# Designing a minibinder against an RNase P subunit

Target, an RNase P subunit from the TACK group: MFLFNIIEWTCVNKSRRLQKRIAQERVKTLFLNAINYSSSNPEVSRQQLEIIKRILLKFNIRLAYPYKIFFCRKCKSPLLPGMDSKIRIVNKPKLHVKILCLKCGNAYRKFIV

Starting binder, 72 residues: QRKEFIRALARRLLRRQRAFRRARRRGEISEAQIQQYKMQRRMGIMYILLLQEGDEEEDEDDDDDDDDDDDD

Here is the predicted structure of the unmutated complex.
């Protein structure tokens, strides 16, 4: 009993890395669902993004592109690209993607290098 | 070579944006064609961002020059 408890206790730190990895996989699945529902049921898609947001905060997960564009950098609201935000290519001053949040008006740029 | 490919894709999308703006200004496109174009642009931009593969770039909040997006 105590030996098994000690083994379980020493695995706790590895369990945190495992929990984060499981959360990252869950986030991937939720993004796929959100993308699949974005045209047919945008509200379900937005609900999936809210769940993702909670997981990201709980496990301190950073998103990479293109997934970063699904959340506003200023107001943190979920944004369905092209529906809740405007996205386009701009070449002034340099070639970049411009993203405008339609909920708070924040605009930001991702340069293409 | 990879960066040049990504830039070429982006320049192609930019040409399509400009052509679409011209056609819309002339009244030559239907609402269905507008929605089809917006979907294609969305998918193309997401693909370019995916190809950028974890490049950590500074982002900027504001933009002062916009010459081609009014109808989105």
């Amino acid at each position: 009993m105590f030996l098994f408890n000690i083994i379980e206790w020493t695995c706790v730190n590895k369990s945190r890395r495992l929990q984060k990895r499981i959360a990252q996989e869950r986030v991937k699945t939720l993004f796929l669902n959100a993308i699949n529902y974005s045209s047919s049921n945008p509200e379900v898609s937005r609900q999936q993004l809210e769940i993702i947001k909670r997981i990201l905060l709980k496990f301190n997960i950073r998103l990479a592109y293109p997934y970063k564009i699904f959340f506003c950098r200023k107001c943190k609201s979920p944004l369905l690209p092209g529906m809740d935000s405007k996205i386009r290519i701009v070449n002034k001053p340099k070639l970049h993607v411009k993203i405008l949040c339609l909920k708070c008006g924040n605009a930001y740029r991702k340069f293409i290098v | 070579q990879r960066k040049e490919f990504i830039r070429a894709l982006a320049r192609r999308l930019l040409r399509r944006q400009r052509a679409f703006r011209r056609a819309r200004r002339r009244g030559e496109i239907s609402e269905a064609q507008i929605q089809q174009y917006k979907m294609q642009r969305r998918m193309g931009i997401m693909y370019i961002l995916l190809l950028q593969e974890g490049d950590e770039e500074e982002d900027e909040d504001d933009d002062d020059d916009d010459d081609d997006d009014d109808d989105d």

The site spans target helices and strands, with nonpolar residues such as Pro66, Phe70, Ile89 and Val97 near basic ones such as Arg88 and Lys110. The binder presents two helices, followed by an acidic tail that contains a long loop and a third helix.

All structures and outcomes here come from computation, not laboratory measurement. Each variant is built on and compared with the reference, the best design so far. Replacements are always in the binder, and their contact partners are always in the target.

## Variant 1: arginine 41 to leucine, methionine 46 to valine, leucine 49 to serine

What do these replacements in the second helix do?

Prediction: Binding is weaker. Leu41, like the arginine, only grazes the target. The pose shifts, and Val46 trades target Pro66 for Phe31 and Ile35. Ser49 loses the leucine's packing against target Ile69, Val97 and Lys110, suggesting that a small polar group underfills this spot.

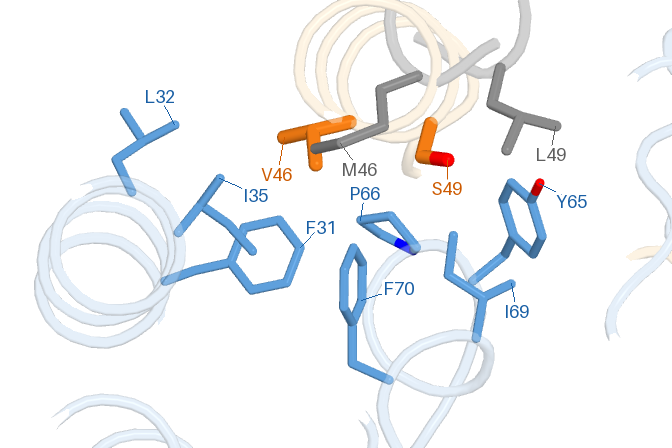
Leucine 49 to serine and methionine 46 to valine near target Pro66, Ile69 and Phe70, with old side chains gray, new ones orange and target residues blue. These views use one predicted model apiece and draw its polar contacts as dashes; the text goes by what most predictions agree on, which may be fewer bonds.

## Variant 2: methionine 46 to leucine, aspartate 62 to alanine, aspartate 63 to glutamate

How does one helix replacement combine with two in the loop?

Prediction: The effect is positive, and this becomes the reference. Leu46 keeps target Phe70 and exchanges Pro66 for Ile69. Where two aspartates hardly touched, Ala62 packs against target Ala107 and Tyr108, pairing backbones with Ala107, and the Glu63 backbone bonds to Lys98. Closer loop attachment may explain the gain.

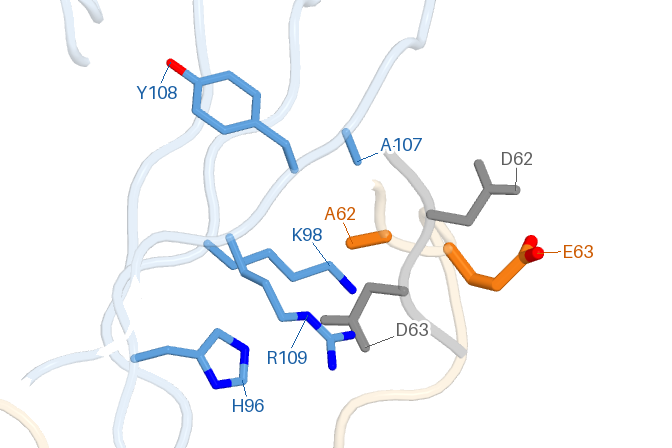
Aspartate 62 to alanine and aspartate 63 to glutamate near target Lys98, Ala107 and Tyr108.

## Variant 3: lysine 3 to alanine, glutamate 63 to alanine, aspartate 69 to alanine

What follows from three alanines?

Prediction: Binding is essentially unchanged, and the reference stays. Positions 3 and 69 had only marginal contacts. Ala63 loses the backbone bond to target Lys98, which appears dispensable here.

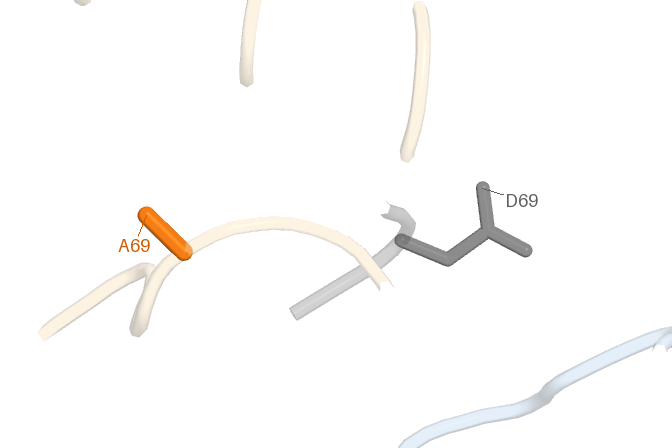
Aspartate 69 to alanine, with the old binder overlaid on the new pose and no target residue close enough to draw.

## Variant 4: glutamine 17 to aspartate, glutamate 57 to glutamine, aspartates 64 and 69 to glutamate

What happens when the polar groups are rearranged?

Prediction: This is a loss. In the first helix, Gln17 packed against target Arg88 and Ile89 and hydrogen-bonded to the Ile89 backbone; Asp17 does neither. Position 57 loses faint contacts, and position 64 leaves target Leu100. A new salt bridge from Glu69 to Arg88 apparently cannot compensate.

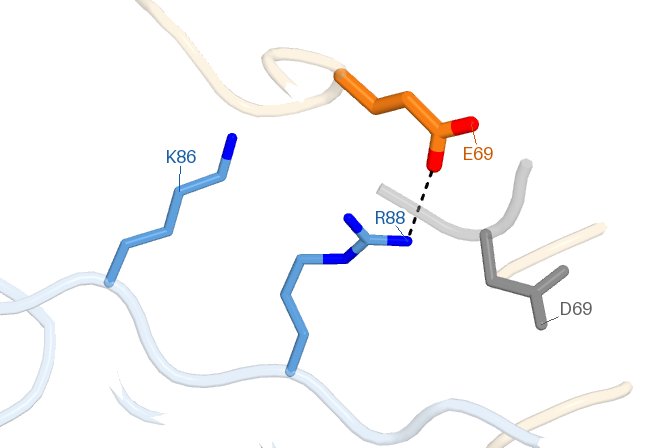
Aspartate 69 to glutamate near target Lys86 and Arg88, with the old binder overlaid on the new pose.

## Variant 5: arginine 11 to lysine, glutamine 17 to glutamate, glutamate 57 to aspartate, aspartate 67 to glutamate

How do four conservative replacements fare?

Prediction: The variant binds more weakly. Lys11 only brushes target Leu95, where arginine packed, and positions 17, 57 and 67 have no steady contact. Glutamate matches glutamine in length but lacks its amide hydrogen-bond donor, a plausible reason for losing target Ile89.

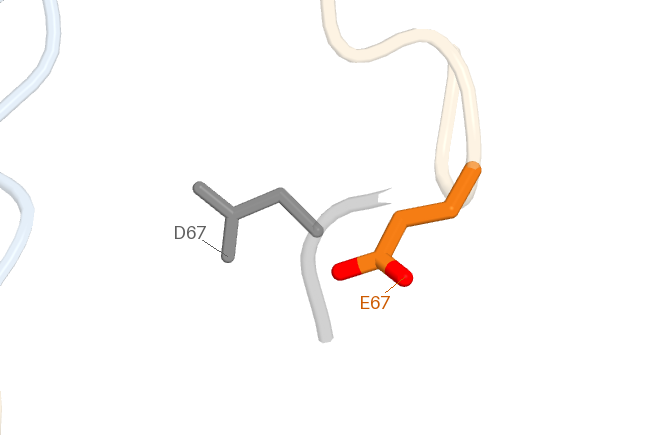
Aspartate 67 to glutamate, with the old binder overlaid on the new pose and no target residue within drawing range.

## Variant 6: leucine 14 to asparagine, leucine 50 to phenylalanine, aspartates 69 and 70 to asparagine

What comes of changing all three helices?

Prediction: The effect is negative. Asn14 keeps target Ile89 but loses Asn91, and nearby binder Gln17 lets go of Ile89. Phe50 still rests on target Pro66. Asn69 remains peripheral, while neutral Asn70 gives up a salt bridge to Arg88. Either the first helix or that charge could account for the loss.

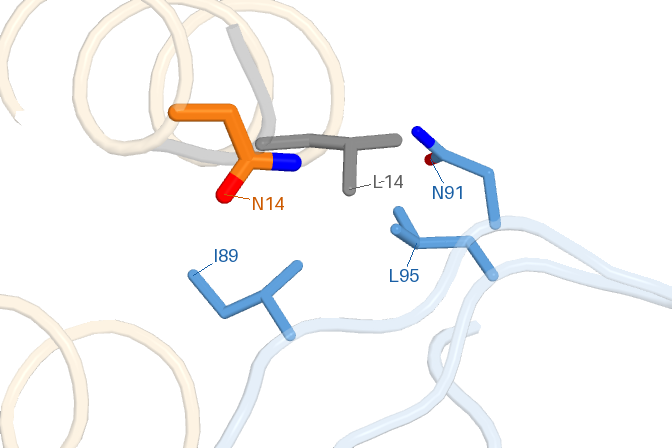
Leucine 14 to asparagine near target Ile89, Asn91 and Leu95.

## Variant 7: lysine 3 to alanine, glutamate 53 to proline, glutamate 57 to aspartate, glutamate 60 to alanine

How does a design with fewer charges compare?

Prediction: Binding is stronger, making this the reference. Glu53 only grazed target Tyr65, whereas Pro53 packs against Val113 and its backbone bonds to Lys110. Proline's rigidity may help position the loop. Ala3 remains marginal, Asp57 has no steady contact, and Ala60 loses target Arg109 and Phe111, so contacts only partly explain the gain.

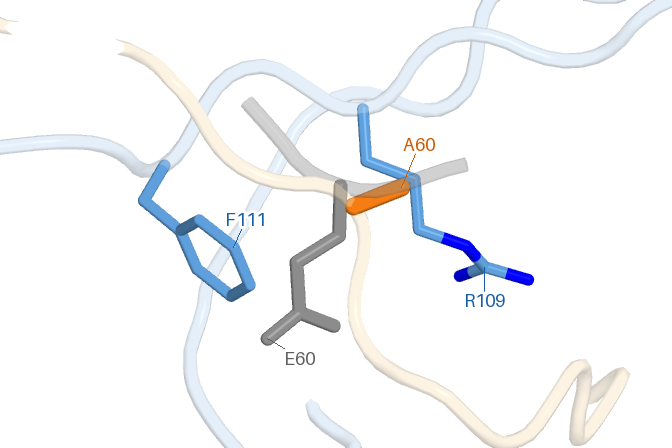
Glutamate 60 to alanine near target Arg109 and Phe111.

## Variant 8: glutamine 17 to tyrosine, glutamate 58 to tryptophan, aspartate 64 to tyrosine

What do three aromatic side chains do?

Prediction: They bring a loss. Tyr17 keeps target Arg88 but not Ile89. In the loop, Trp58 and Tyr64 find new packing but forfeit salt bridges, to target Lys68 and Lys110 and to Arg109 respectively. Bulk seems a poor substitute for charge on this basic surface.

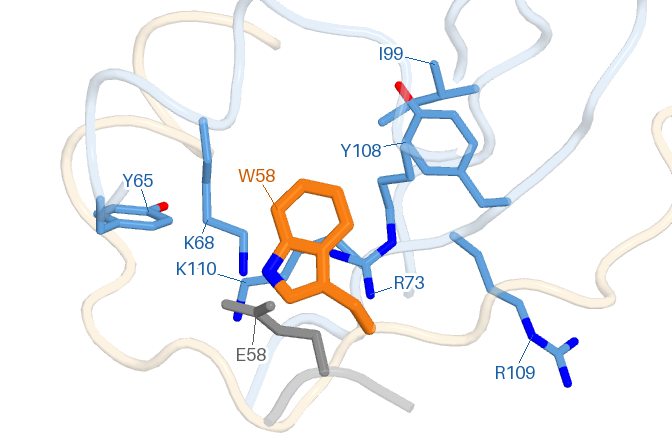
Glutamate 58 to tryptophan near target Lys68, Arg73, Tyr108 and Lys110.

## Variant 9: leucine 46 to valine, proline 53 to tryptophan, aspartate 65 to glutamate

What results from shrinking one side chain and enlarging two?

Prediction: The effect is neutral, so the reference stands. Val46 moves from target Phe70 to Pro81. Trp53 exchanges Lys110 and Val113 for Lys28, Phe31, Pro66 and Tyr67, while Glu65 loses a faint contact. These trades may cancel.

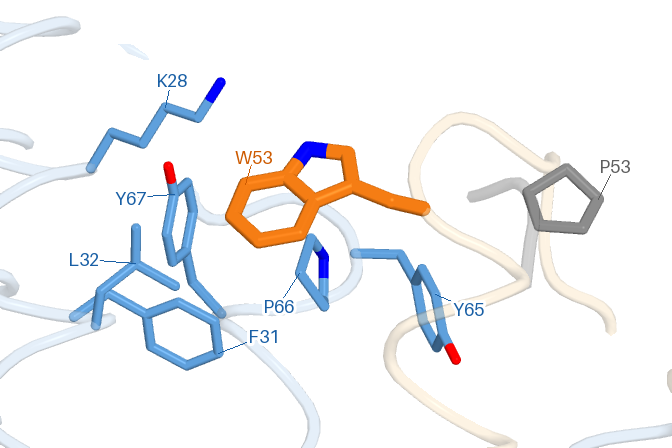
Proline 53 to tryptophan near target Lys28, Phe31, Pro66 and Tyr67, with the old binder overlaid on the new pose.

## Variant 10: arginine 42 to isoleucine, glutamate 58 to valine, aspartate 71 to tyrosine

How does the design respond to exchanging three charged residues?

Prediction: Binding is much weaker. The complex cannot be modelled with confidence, leaving the new contacts unknown. Arg42 had bonded to target Ser39 and packed around Pro81, while Asp71 had no steady partner. Valine cannot form Glu58's salt bridges, one possible cause.

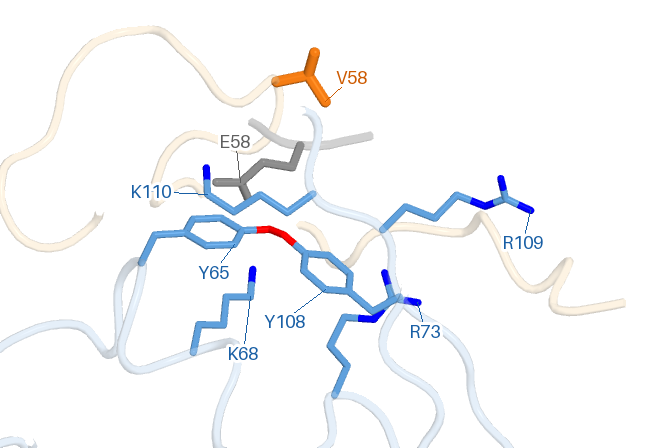
Glutamate 58 to valine near target Lys68, Tyr108 and Lys110.

## Variant 11: arginine 42 to phenylalanine, leucine 49 to phenylalanine

What do two rings in the second helix do?

Prediction: The pair yields a gain and becomes the reference. As the pose shifts, Phe42 gives up the bond to target Ser39, retains Pro81 and Ile87, and adds Ile69 and Phe70. Phe49 keeps Ile69, Val97 and Lys110 and adds packing against Tyr65 and Pro66. The rings probably fill this nonpolar patch better, though neither is tested alone.

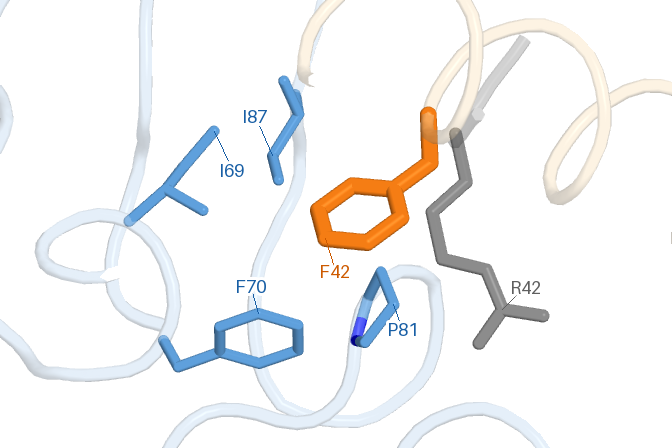
Arginine 42 to phenylalanine near target Ile69, Phe70, Pro81 and Ile87, with the old binder overlaid on the new pose.

## Variant 12: glutamate 56 to glutamine, aspartate 67 to leucine

What is the effect of removing these two tail charges?

Prediction: Binding stays about level, and the reference is kept. Position 56 bonds to target Lys110 through its backbone, which glutamine preserves. Position 67 has no steady contact before or after.

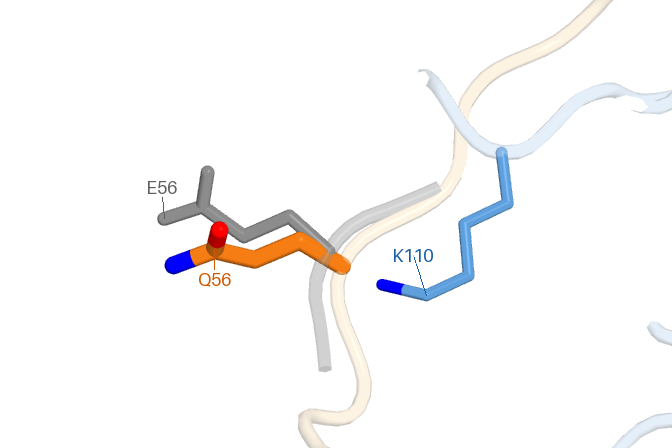
Glutamate 56 to glutamine near target Lys110.

## Variant 13: glutamine 17 to leucine, glutamate 58 to tyrosine, alanine 60 to isoleucine, aspartate 67 to tyrosine

How do four more hydrophobic residues compare?

Prediction: The loss is large. Leu17 touches target Arg88 but cannot hydrogen-bond to Ile89, and Tyr67 stays unengaged. In the reference, Glu58 and Ala60 pair backbones with target Arg109 and Ala107, and Glu58 also salt-bridges Arg109. Tyr58 and Ile60 retain some packing but none of these bonds, suggesting that the loop's fit along the strand is disrupted.

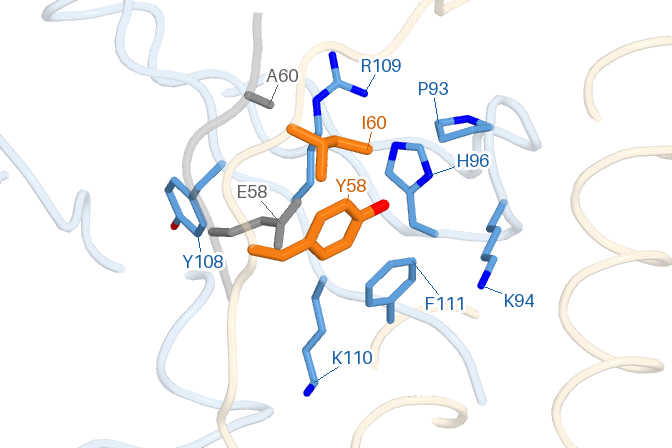
Glutamate 58 to tyrosine and alanine 60 to isoleucine near target Pro93, Arg109 and Phe111.

## Variant 14: arginine 11 to aspartate, glutamate 56 to isoleucine

What follows from a charge reversal and a branched loop residue?

Prediction: Weaker binding results. Short Asp11 scarcely reaches target Leu95. Ile56 loses the backbone bond to Lys110, and binder Glu58 loses its salt bridge. Since glutamine is tolerated at 56, any cost there more likely reflects shape or hydrophobicity than charge.

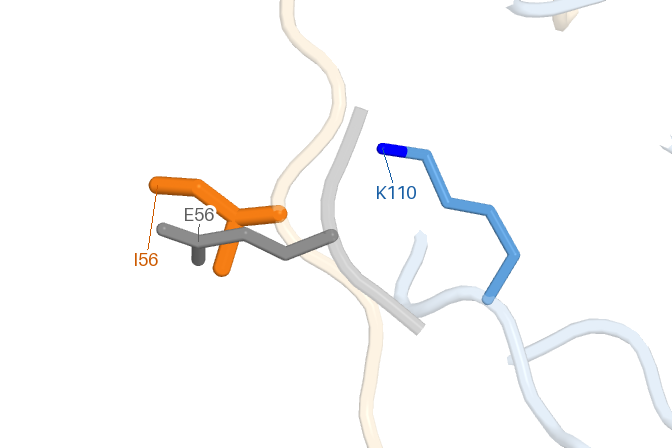
Glutamate 56 to isoleucine near target Lys110.

## Variant 15: glutamine 52 to tyrosine, aspartate 57 to glutamine, aspartate 61 to tryptophan

What do these three loop replacements change?

Prediction: Their effect is negative. Tyr52 lacks glutamine's hydrogen bonds to the target backbone at Phe111 and Val113. Asp57, by now salt-bridged to target Lys68 and Arg73, gives way to a glutamine with no steady contact. Trp61 trades a bond to Lys98 for packing on Phe111. The lost polar links probably outweigh that packing.

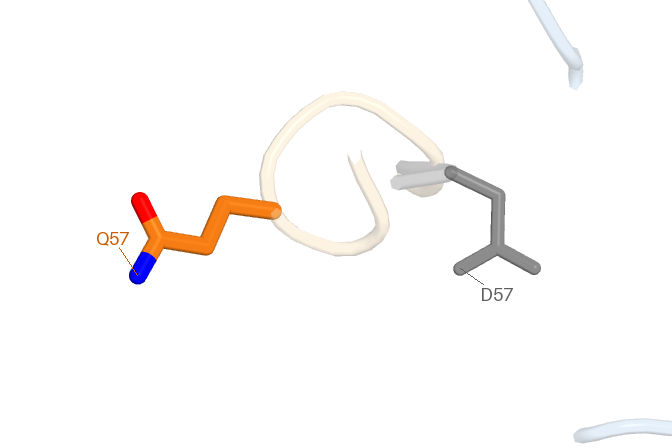
Aspartate 57 to glutamine, with the old binder overlaid on the new pose and no target residue near enough to show.

## Variant 16: methionine 43 to arginine, leucine 50 to asparagine, alanine 60 to proline, alanine 62 to leucine

How do paired replacements in the second helix and loop fare?

Prediction: Binding weakens. Arg43 remains peripheral, Asn50 still meets target Pro66, and Leu62 gains packing on Pro93 and Arg109. Pro60 loses alanine's packing and backbone pairing with target Ala107, plausibly because proline restricts the backbone and has no amide hydrogen.

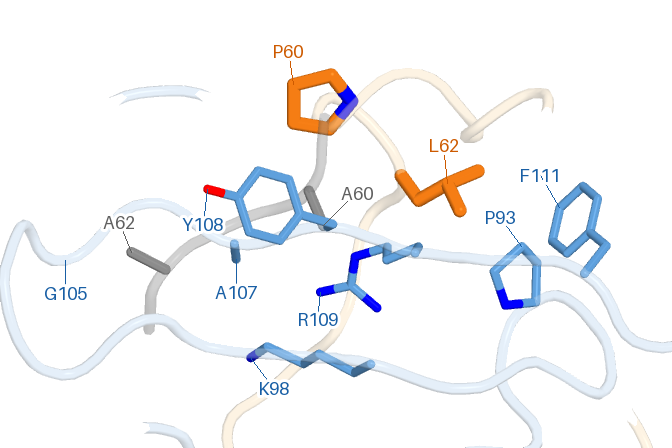
Alanine 60 to proline and alanine 62 to leucine near target Pro93, Ala107 and Arg109.

## What this target wants

The best design is variant 11, which also carries the replacements from variants 2 and 7. Its predicted binding is much stronger than the starting design's, and its interface is modelled with confidence.

Final binder: QRAEFIRALARRLLRRQRAFRRARRRGEISEAQIQQYKMQRFMGILYIFLLQPGDEDEDADAEDDDDDDDDD

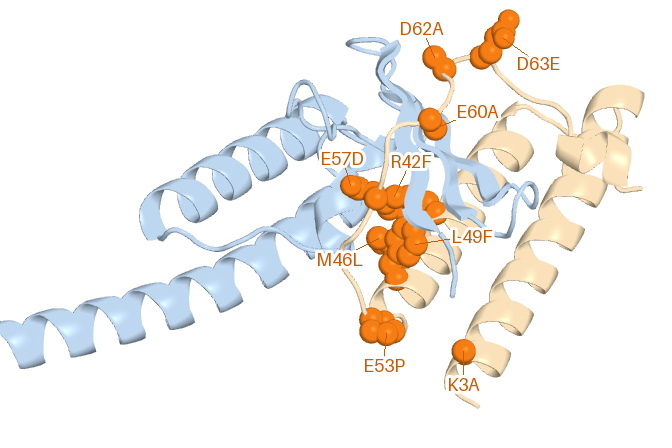
The final complex, with the target pale blue, the binder pale orange and side chains that differ from the start as orange spheres.

Because replacements come in groups, preferences at single positions are inferences. The predictions favor a nonpolar second helix, with binder Phe42 and Phe49 covering the patch around target Ile69, Phe70 and Val97, supported by Ile45, Leu46 and Leu50. In the first helix, they favor Arg11 against target Leu95, and Leu14 and the Gln17 amide at target Ile89.

In the loop, they favor binder Gln52 bonding to the target backbone, acidic residues at 57 and 58 facing target Lys68, Arg73 and Arg109, and a small alanine at 60 that allows strand pairing. Binder positions 3 and 67 appear more forgiving.

The predictions argue against a small polar residue at binder position 49, replacing Gln17, hydrophobic residues at 58, and isoleucine or proline at 60.